Engineer: The target is a NIPSNAP domain-containing protein from Paenibacillus larvae, with this sequence: MYKVFIEYKILEEFCEHYMDFMKIQTEKHGITWMEGTDQPLLFVELWDNVSLEEFETMKKERKAPSHPEWGKLEGWVKGGLSKLHIWHFKVL

The starting antibody Fv, numbered sequentially along each chain, is: VH: DVQLQESGPSLVKPSQTLSLTCSVTGDSITNDLWSWIRKFPGNRLEYMGFVLYGGGAIYNPSLKSRISITRDTSKNQYYLDLNSVTTEDTATYYCANYHLDYWGQGTLVTVSA VL: DIVLTQSPATLSVTPGNSVSLSCRASQSVLQFLHWYQQKSHESPRLLIKYASERASGIPSRFSGSGSGTDFTLSINSVETEDFGMYFCQQDMFQPPTFGGGTKLEIK

Analyst: All structures and binding effects here are computed, and only experiments could confirm them.

Engineer: The first step is H:Y98N. In heavy-chain loop CDR-H3, this tyrosine rests against target strand residues H85 and W87 and hydrogen bonds to W87. What happens?

Analyst: The variant scores far below the starting design, which remains the working design. No reliable binding pose emerges. Asparagine can hydrogen bond, but probably lacks the reach and broad face to cover those rings.

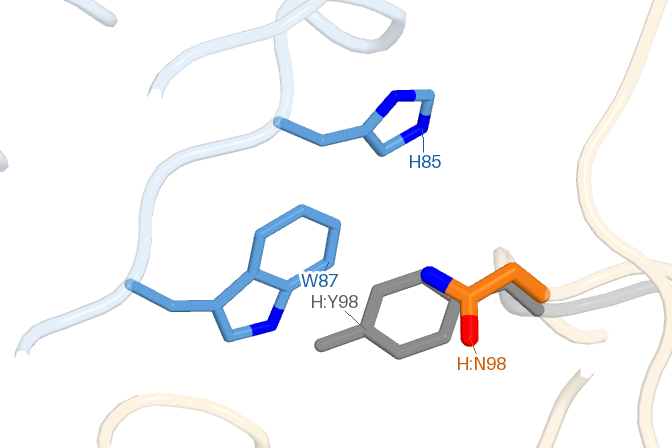
H:Y98N is laid onto the earlier design's pose near H85 and W87, with the old side chain gray, the new one orange and target residues blue. These views use one predicted model apiece and draw its polar contacts as dashes; a bond that most other predictions lack is treated as absent in the text.

Engineer: What about H:L33Q+H:Y98I? The CDR-H1 leucine touches target H85 and W87, just as the tyrosine does.

Analyst: The pair is predicted to bind far more weakly, again with an uncertain pose. Adding polarity and removing a ring at one aromatic patch could both hurt, but their effects can't be separated.

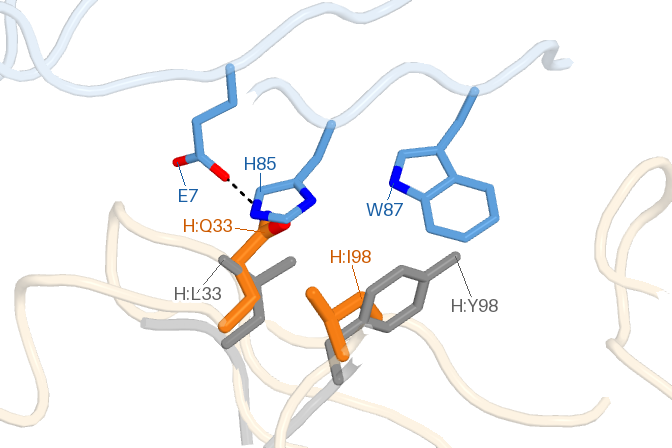
H:L33Q+H:Y98I is shown with target E7, H85 and W87.

Engineer: On the light chain, take L:Q31V+L:M92W. L:Q31 grazes target K60, while L:M92 in CDR-L3 lies against helix residues E56 and K59, its backbone hydrogen bonding to K59.

Analyst: That is computed to be strongly unfavorable, and the antibody has no dependable placement. A rigid tryptophan may not fit where flexible methionine does, though the valine could also contribute.

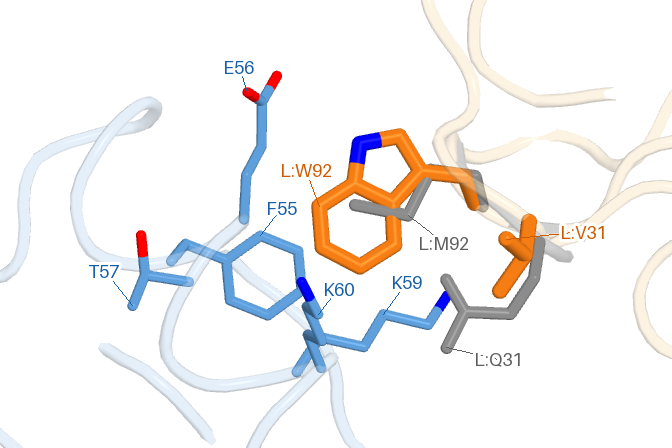
L:Q31V+L:M92W appears beside target F55, E56, K59 and K60.

Engineer: Next is H:N31P+L:D91V. H:N31 hydrogen bonds to target K9 and K78, and the backbone of L:D91 to K59.

Analyst: It scores far below the working design, with no trustworthy pose. Proline cannot reproduce asparagine's side-chain hydrogen bonds, and either edit might distort its loop.

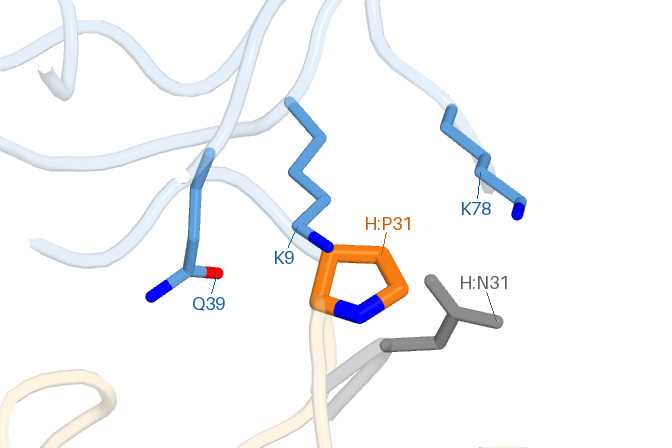
H:N31P is laid onto the earlier design's pose near target K9, Q39 and K78.

Engineer: How does L:L30P fare? This CDR-L1 leucine only brushes target E56 and K60.

Analyst: It scores about level with the working design and isn't kept. The proline sits against E56 and L:F32 picks up K60, while H:Y98 loses its contact with H85. This peripheral position seems to tolerate the swap.

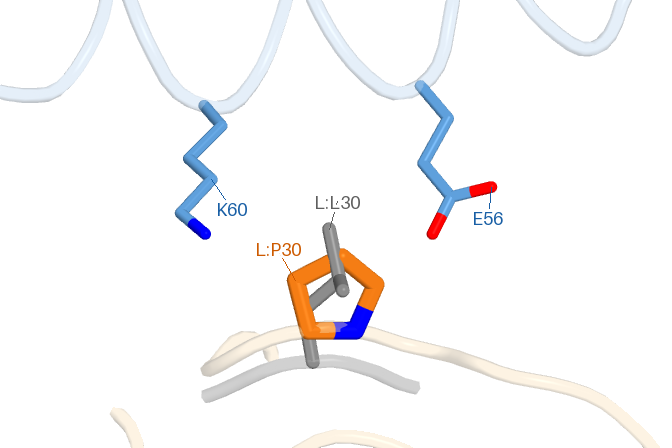
L:L30P is shown with target E56 and K60.

Engineer: And H:N31Y+L:Y50T? The asparagine bonds to target K9 and K78, and the CDR-L2 tyrosine leans on loop residue S82.

Analyst: Much weaker binding is predicted, and the pose is unresolved. Tyrosine may crowd the lysines, or threonine may leave a gap at S82.

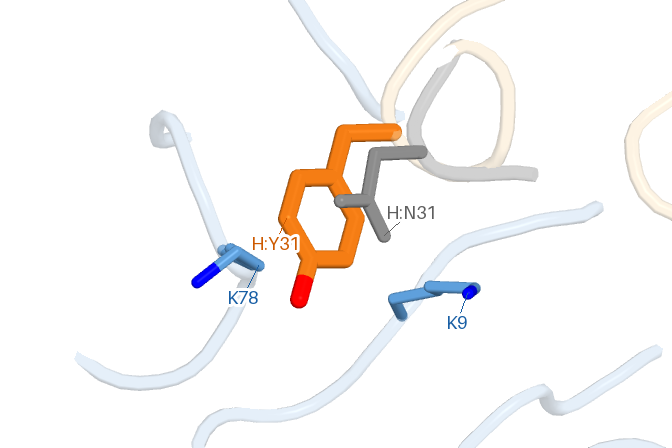
H:N31Y appears with target K9 and K78.

Engineer: Then comes H:H99N in CDR-H3. The histidine touches target K83 and H85, and hydrogen bonds to H85 and the backbone of S82.

Analyst: This scores above the working design and takes its place. Asparagine retains only the S82 bond, while L:F32 gains contact with K60. A smaller polar group may sit more comfortably by this loop, but the contacts alone don't explain the gain.

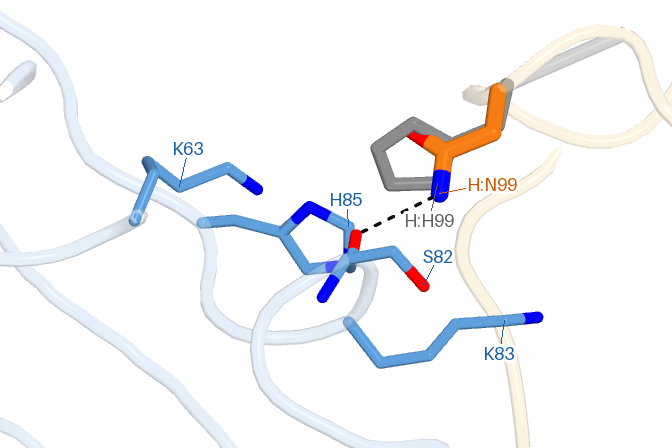
H:H99N is shown among target K63, S82, K83 and H85.

Engineer: In CDR-H2, what does H:F50I+H:I58L do? H:F50 meets target W87, and H:I58 meets F89.

Analyst: It is computed to be highly unfavorable. H:L58 reaches both rings, but H:I50 has no stable target contact. The hydrogen bonds from H:N31 to K9 and H:Y98 to W87 vanish, as does the contact of H:L52 with E7. Losing the phenylalanine ring may loosen the wider patch, though neither edit is isolated.

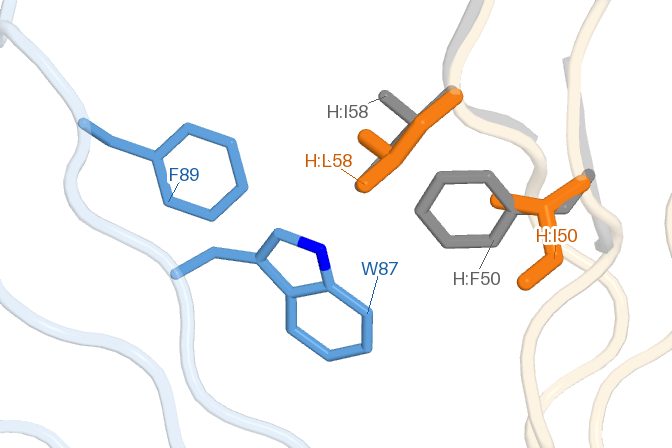
H:F50I+H:I58L appears beside target W87 and F89.

Engineer: Consider H:N31L+H:L33I. The old residues bond to target K9 and K78 and cover H85 and W87, respectively.

Analyst: The pair scores below the working design. H:L31 touches K78 without hydrogen bonding, and H:I33 still meets both rings. H:Y53 and H:G54 gain hydrogen bonds and H:I58 reaches W87, but H:L52 loses E7 and H:Y98 loses its W87 bond. The gains apparently don't repay the losses.

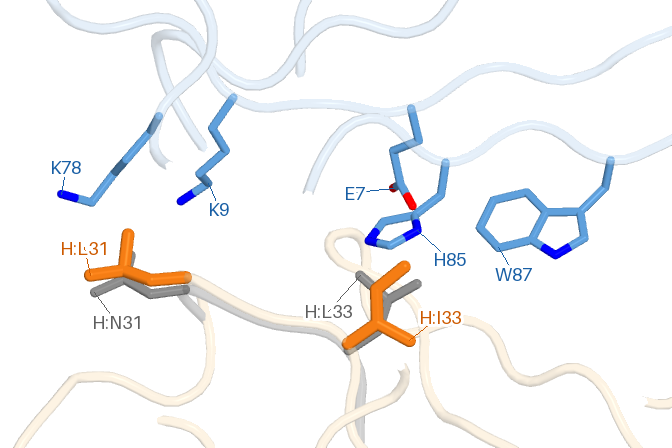
H:N31L+H:L33I is shown with target E7, K9, K78, H85 and W87.

Engineer: What of H:Y53W+H:G54D? The CDR-H2 tyrosine nestles against target E7, Y8, K9, L42 and H85, with backbone hydrogen bonds to E7 and Q39. The glycine skims E7 and Q39.

Analyst: The variant is predicted to bind far more weakly, with no convincing pose. Tryptophan may overfill the tyrosine's site, and aspartate would bring negative charge close to E7. Either could be responsible.

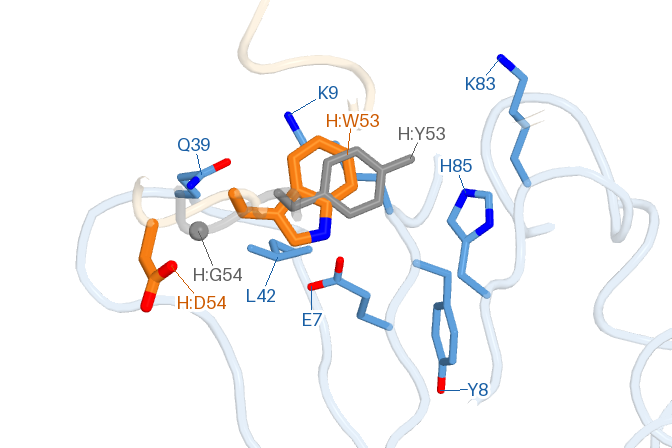
H:Y53W+H:G54D is laid onto the earlier design's pose near target E7, Y8, K9, Q39, L42 and H85.

Engineer: Now H:N99D+L:Q94L. H:N99 bonds to the target's S82 backbone, and L:Q94 in CDR-L3 lies against W87.

Analyst: This is computed to be favorable and becomes the working design. H:D99 forms a salt bridge with K83 and a hydrogen bond to H85. L:L94 spans W87 and F89, although H:Y53 loses H85. An acid beside lysine and a hydrocarbon beside aromatic rings are both plausible gains, so they share the credit.

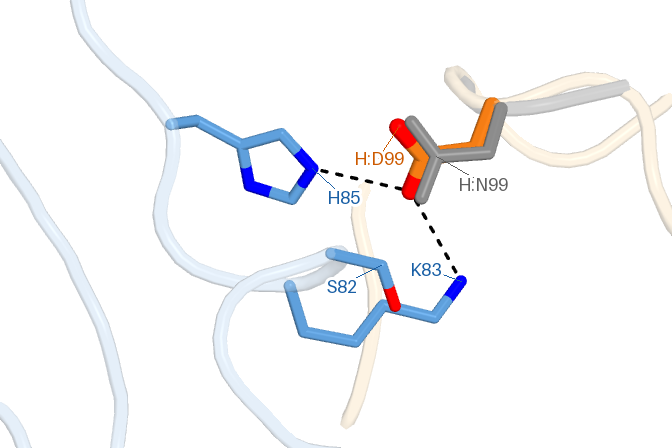
H:N99D appears with target S82, K83 and H85.

Engineer: How about H:N31S+H:L52G? H:N31 bonds to target K9 and K78, while the CDR-H2 leucine presses against E7 and W87.

Analyst: That scores far below the working design. Serine hardly reaches the lysines, and glycine makes no lasting contact. H:Y53 also loses its E7 backbone bond and its contact with Y8. Shortening both side chains probably leaves these loops poorly supported.

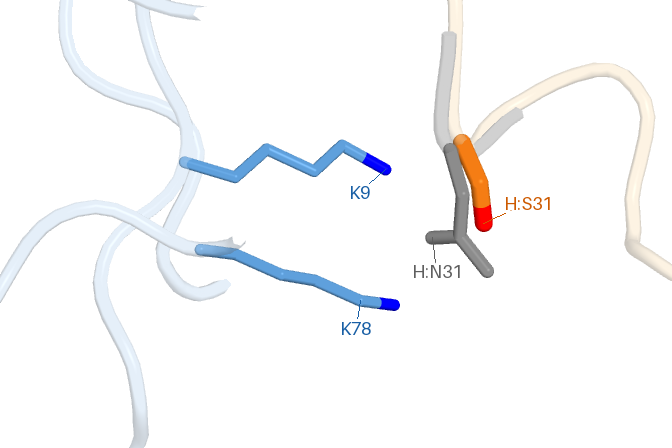
H:N31S is shown with target K9 and K78.

Engineer: Take H:N31Q+L:L94Y, replacing that same lysine partner and the leucine covering target W87 and F89.

Analyst: The prediction is for much weaker binding. Glutamine bonds only to K78, and tyrosine finds no stable contact. H:Y53 again loses its E7 bond and Y8 contact, and L:L30 loses E56. The tyrosine may be too bulky, or the longer amide may shift the heavy-chain loops.

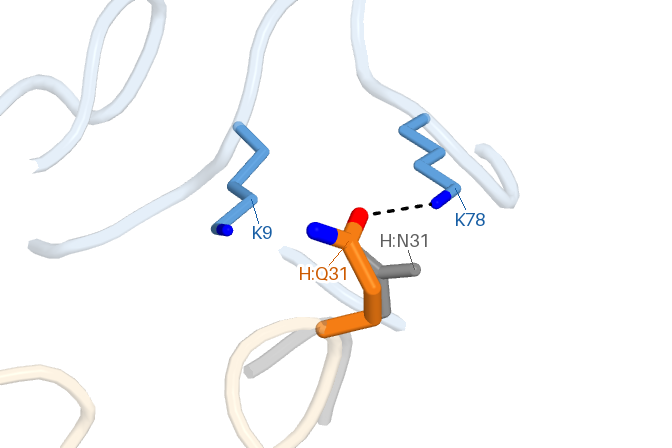
H:N31Q appears beside target K9 and K78.

Engineer: What follows from H:L52I+L:F93L? H:L52 touches target E7 and W87, and L:F93 in CDR-L3 touches E56.

Analyst: The pair is predicted to bind more tightly and is carried forward. H:I52 adds target F5, while L:L93 trades E56 for target helix residues L52 and F55. H:G54 gains a backbone bond to E7, H:I58 reaches W87 and H:Y53 regains H85. H:N31 loses its K9 bond, H:D99 its H85 bond and L:F32 its K60 contact. Both new side chains find hydrophobic partners, a likely reason for the joint gain.

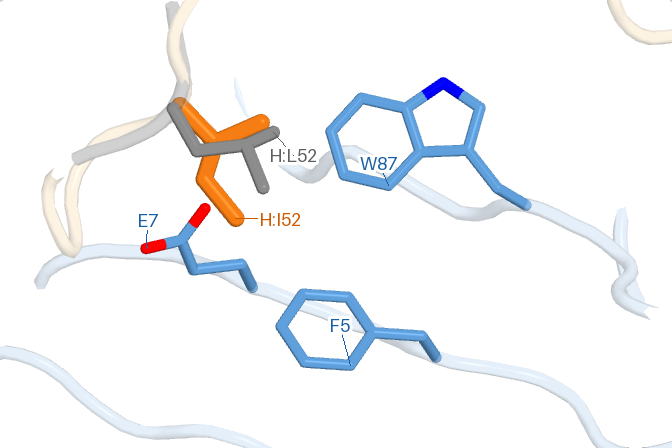
H:L52I is shown with target F5, E7 and W87.

Engineer: Next, H:I52S+H:D99G. The isoleucine contacts target F5, E7 and W87, and the aspartate pairs with K83.

Analyst: It is computed to be unfavorable. Serine only grazes E7, glycine has no consistent partner and H:I58 loses W87. Hydrogen bonds appear from H:N31 to K9 and H:Y53 to the K83 backbone, but apparently can't replace the hydrophobic contact and salt bridge together.

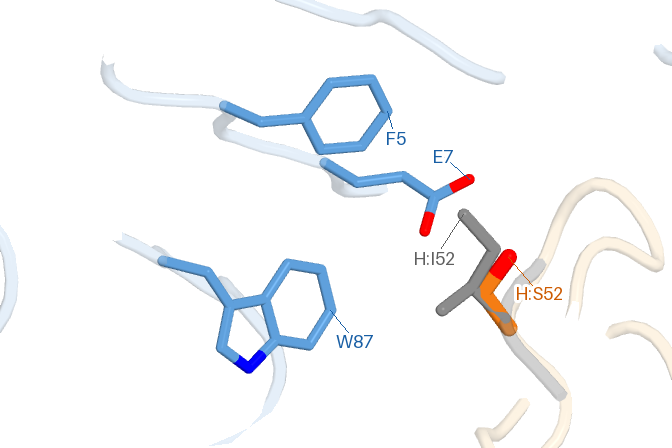
H:I52S appears with target F5, E7 and W87.

Engineer: What about H:L33M alone, where leucine covers target H85 and W87?

Analyst: It scores below the working design. Methionine touches both rings, and those same bonds to K9 and the K83 backbone appear. However, H:Y98 loses both its packing and its hydrogen bond with W87. Leucine's shape probably leaves that tyrosine better seated.

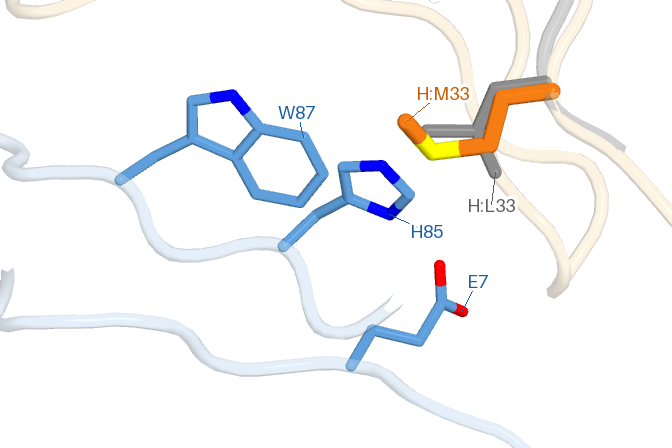
H:L33M is shown with target E7, H85 and W87.

Engineer: And H:L33F+L:L30K? H:L33 lies against target H85 and W87, and L:L30 against E56.

Analyst: This variant is predicted to bind far more weakly, and its pose can't be trusted. Phenylalanine may crowd the site shared with H:Y98. Lysine could pair with E56, but might also be repelled by nearby K60.

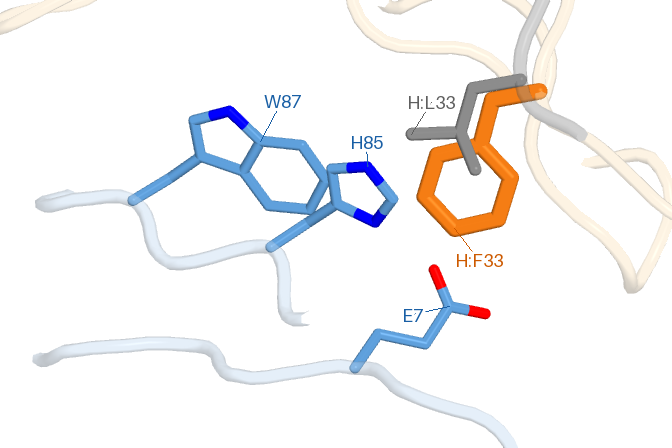
H:L33F is laid onto the earlier design's pose near target E7, H85 and W87.

Engineer: Which design comes out best overall?

Analyst: The one carrying H:L52I+H:H99D+L:F93L+L:Q94L. It scores far above the start and has a confidently predicted interface. Its sequence is: VH: DVQLQESGPSLVKPSQTLSLTCSVTGDSITNDLWSWIRKFPGNRLEYMGFVIYGGGAIYNPSLKSRISITRDTSKNQYYLDLNSVTTEDTATYYCANYDLDYWGQGTLVTVSA VL: DIVLTQSPATLSVTPGNSVSLSCRASQSVLQFLHWYQQKSHESPRLLIKYASERASGIPSRFSGSGSGTDFTLSINSVETEDFGMYFCQQDMLLPPTFGGGTKLEIK

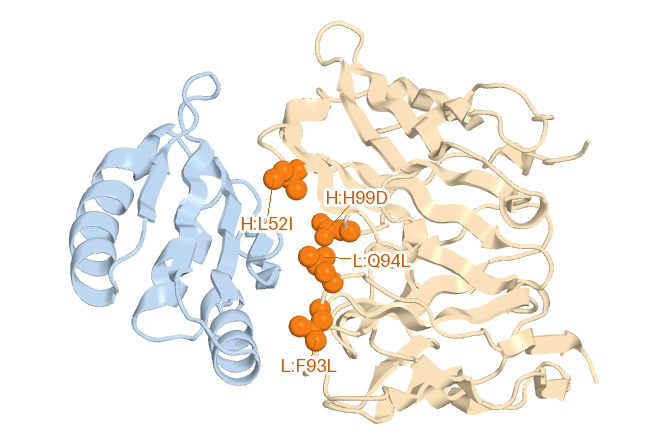
The whole final complex shows the target in pale blue and the binder in pale orange, with side chains that differ from the start as orange spheres.

Engineer: So what does this target want from a binder?

Analyst: The predictions favor close hydrophobic cover of its strands around F5, H85, W87 and F89. That comes from aromatic rings at H:F50 and H:Y98 and branched aliphatic side chains at H:L33, H:I52, H:I58 and L:L94. H:Y53 fills the neighboring site, where its backbone and that of H:G54 bond to E7.

At the target's lysines they favor polar partners: acidic H:D32 and H:D99 for K83, the short amide of H:N31 for K78, and the backbones of H:T30 for K9 and of L:D91 and L:M92 for K59. On the helix, L:L93 and L:M92 supply hydrophobic contact around target L52 and F55.

They disfavor removing the H:Y98 ring or reshaping H:L33, and single edits support both cautions. Paired edits also argue, less certainly, against replacing H:N31 or H:F50, shrinking H:I52, or putting larger rings at H:Y53, L:M92 or L:L94.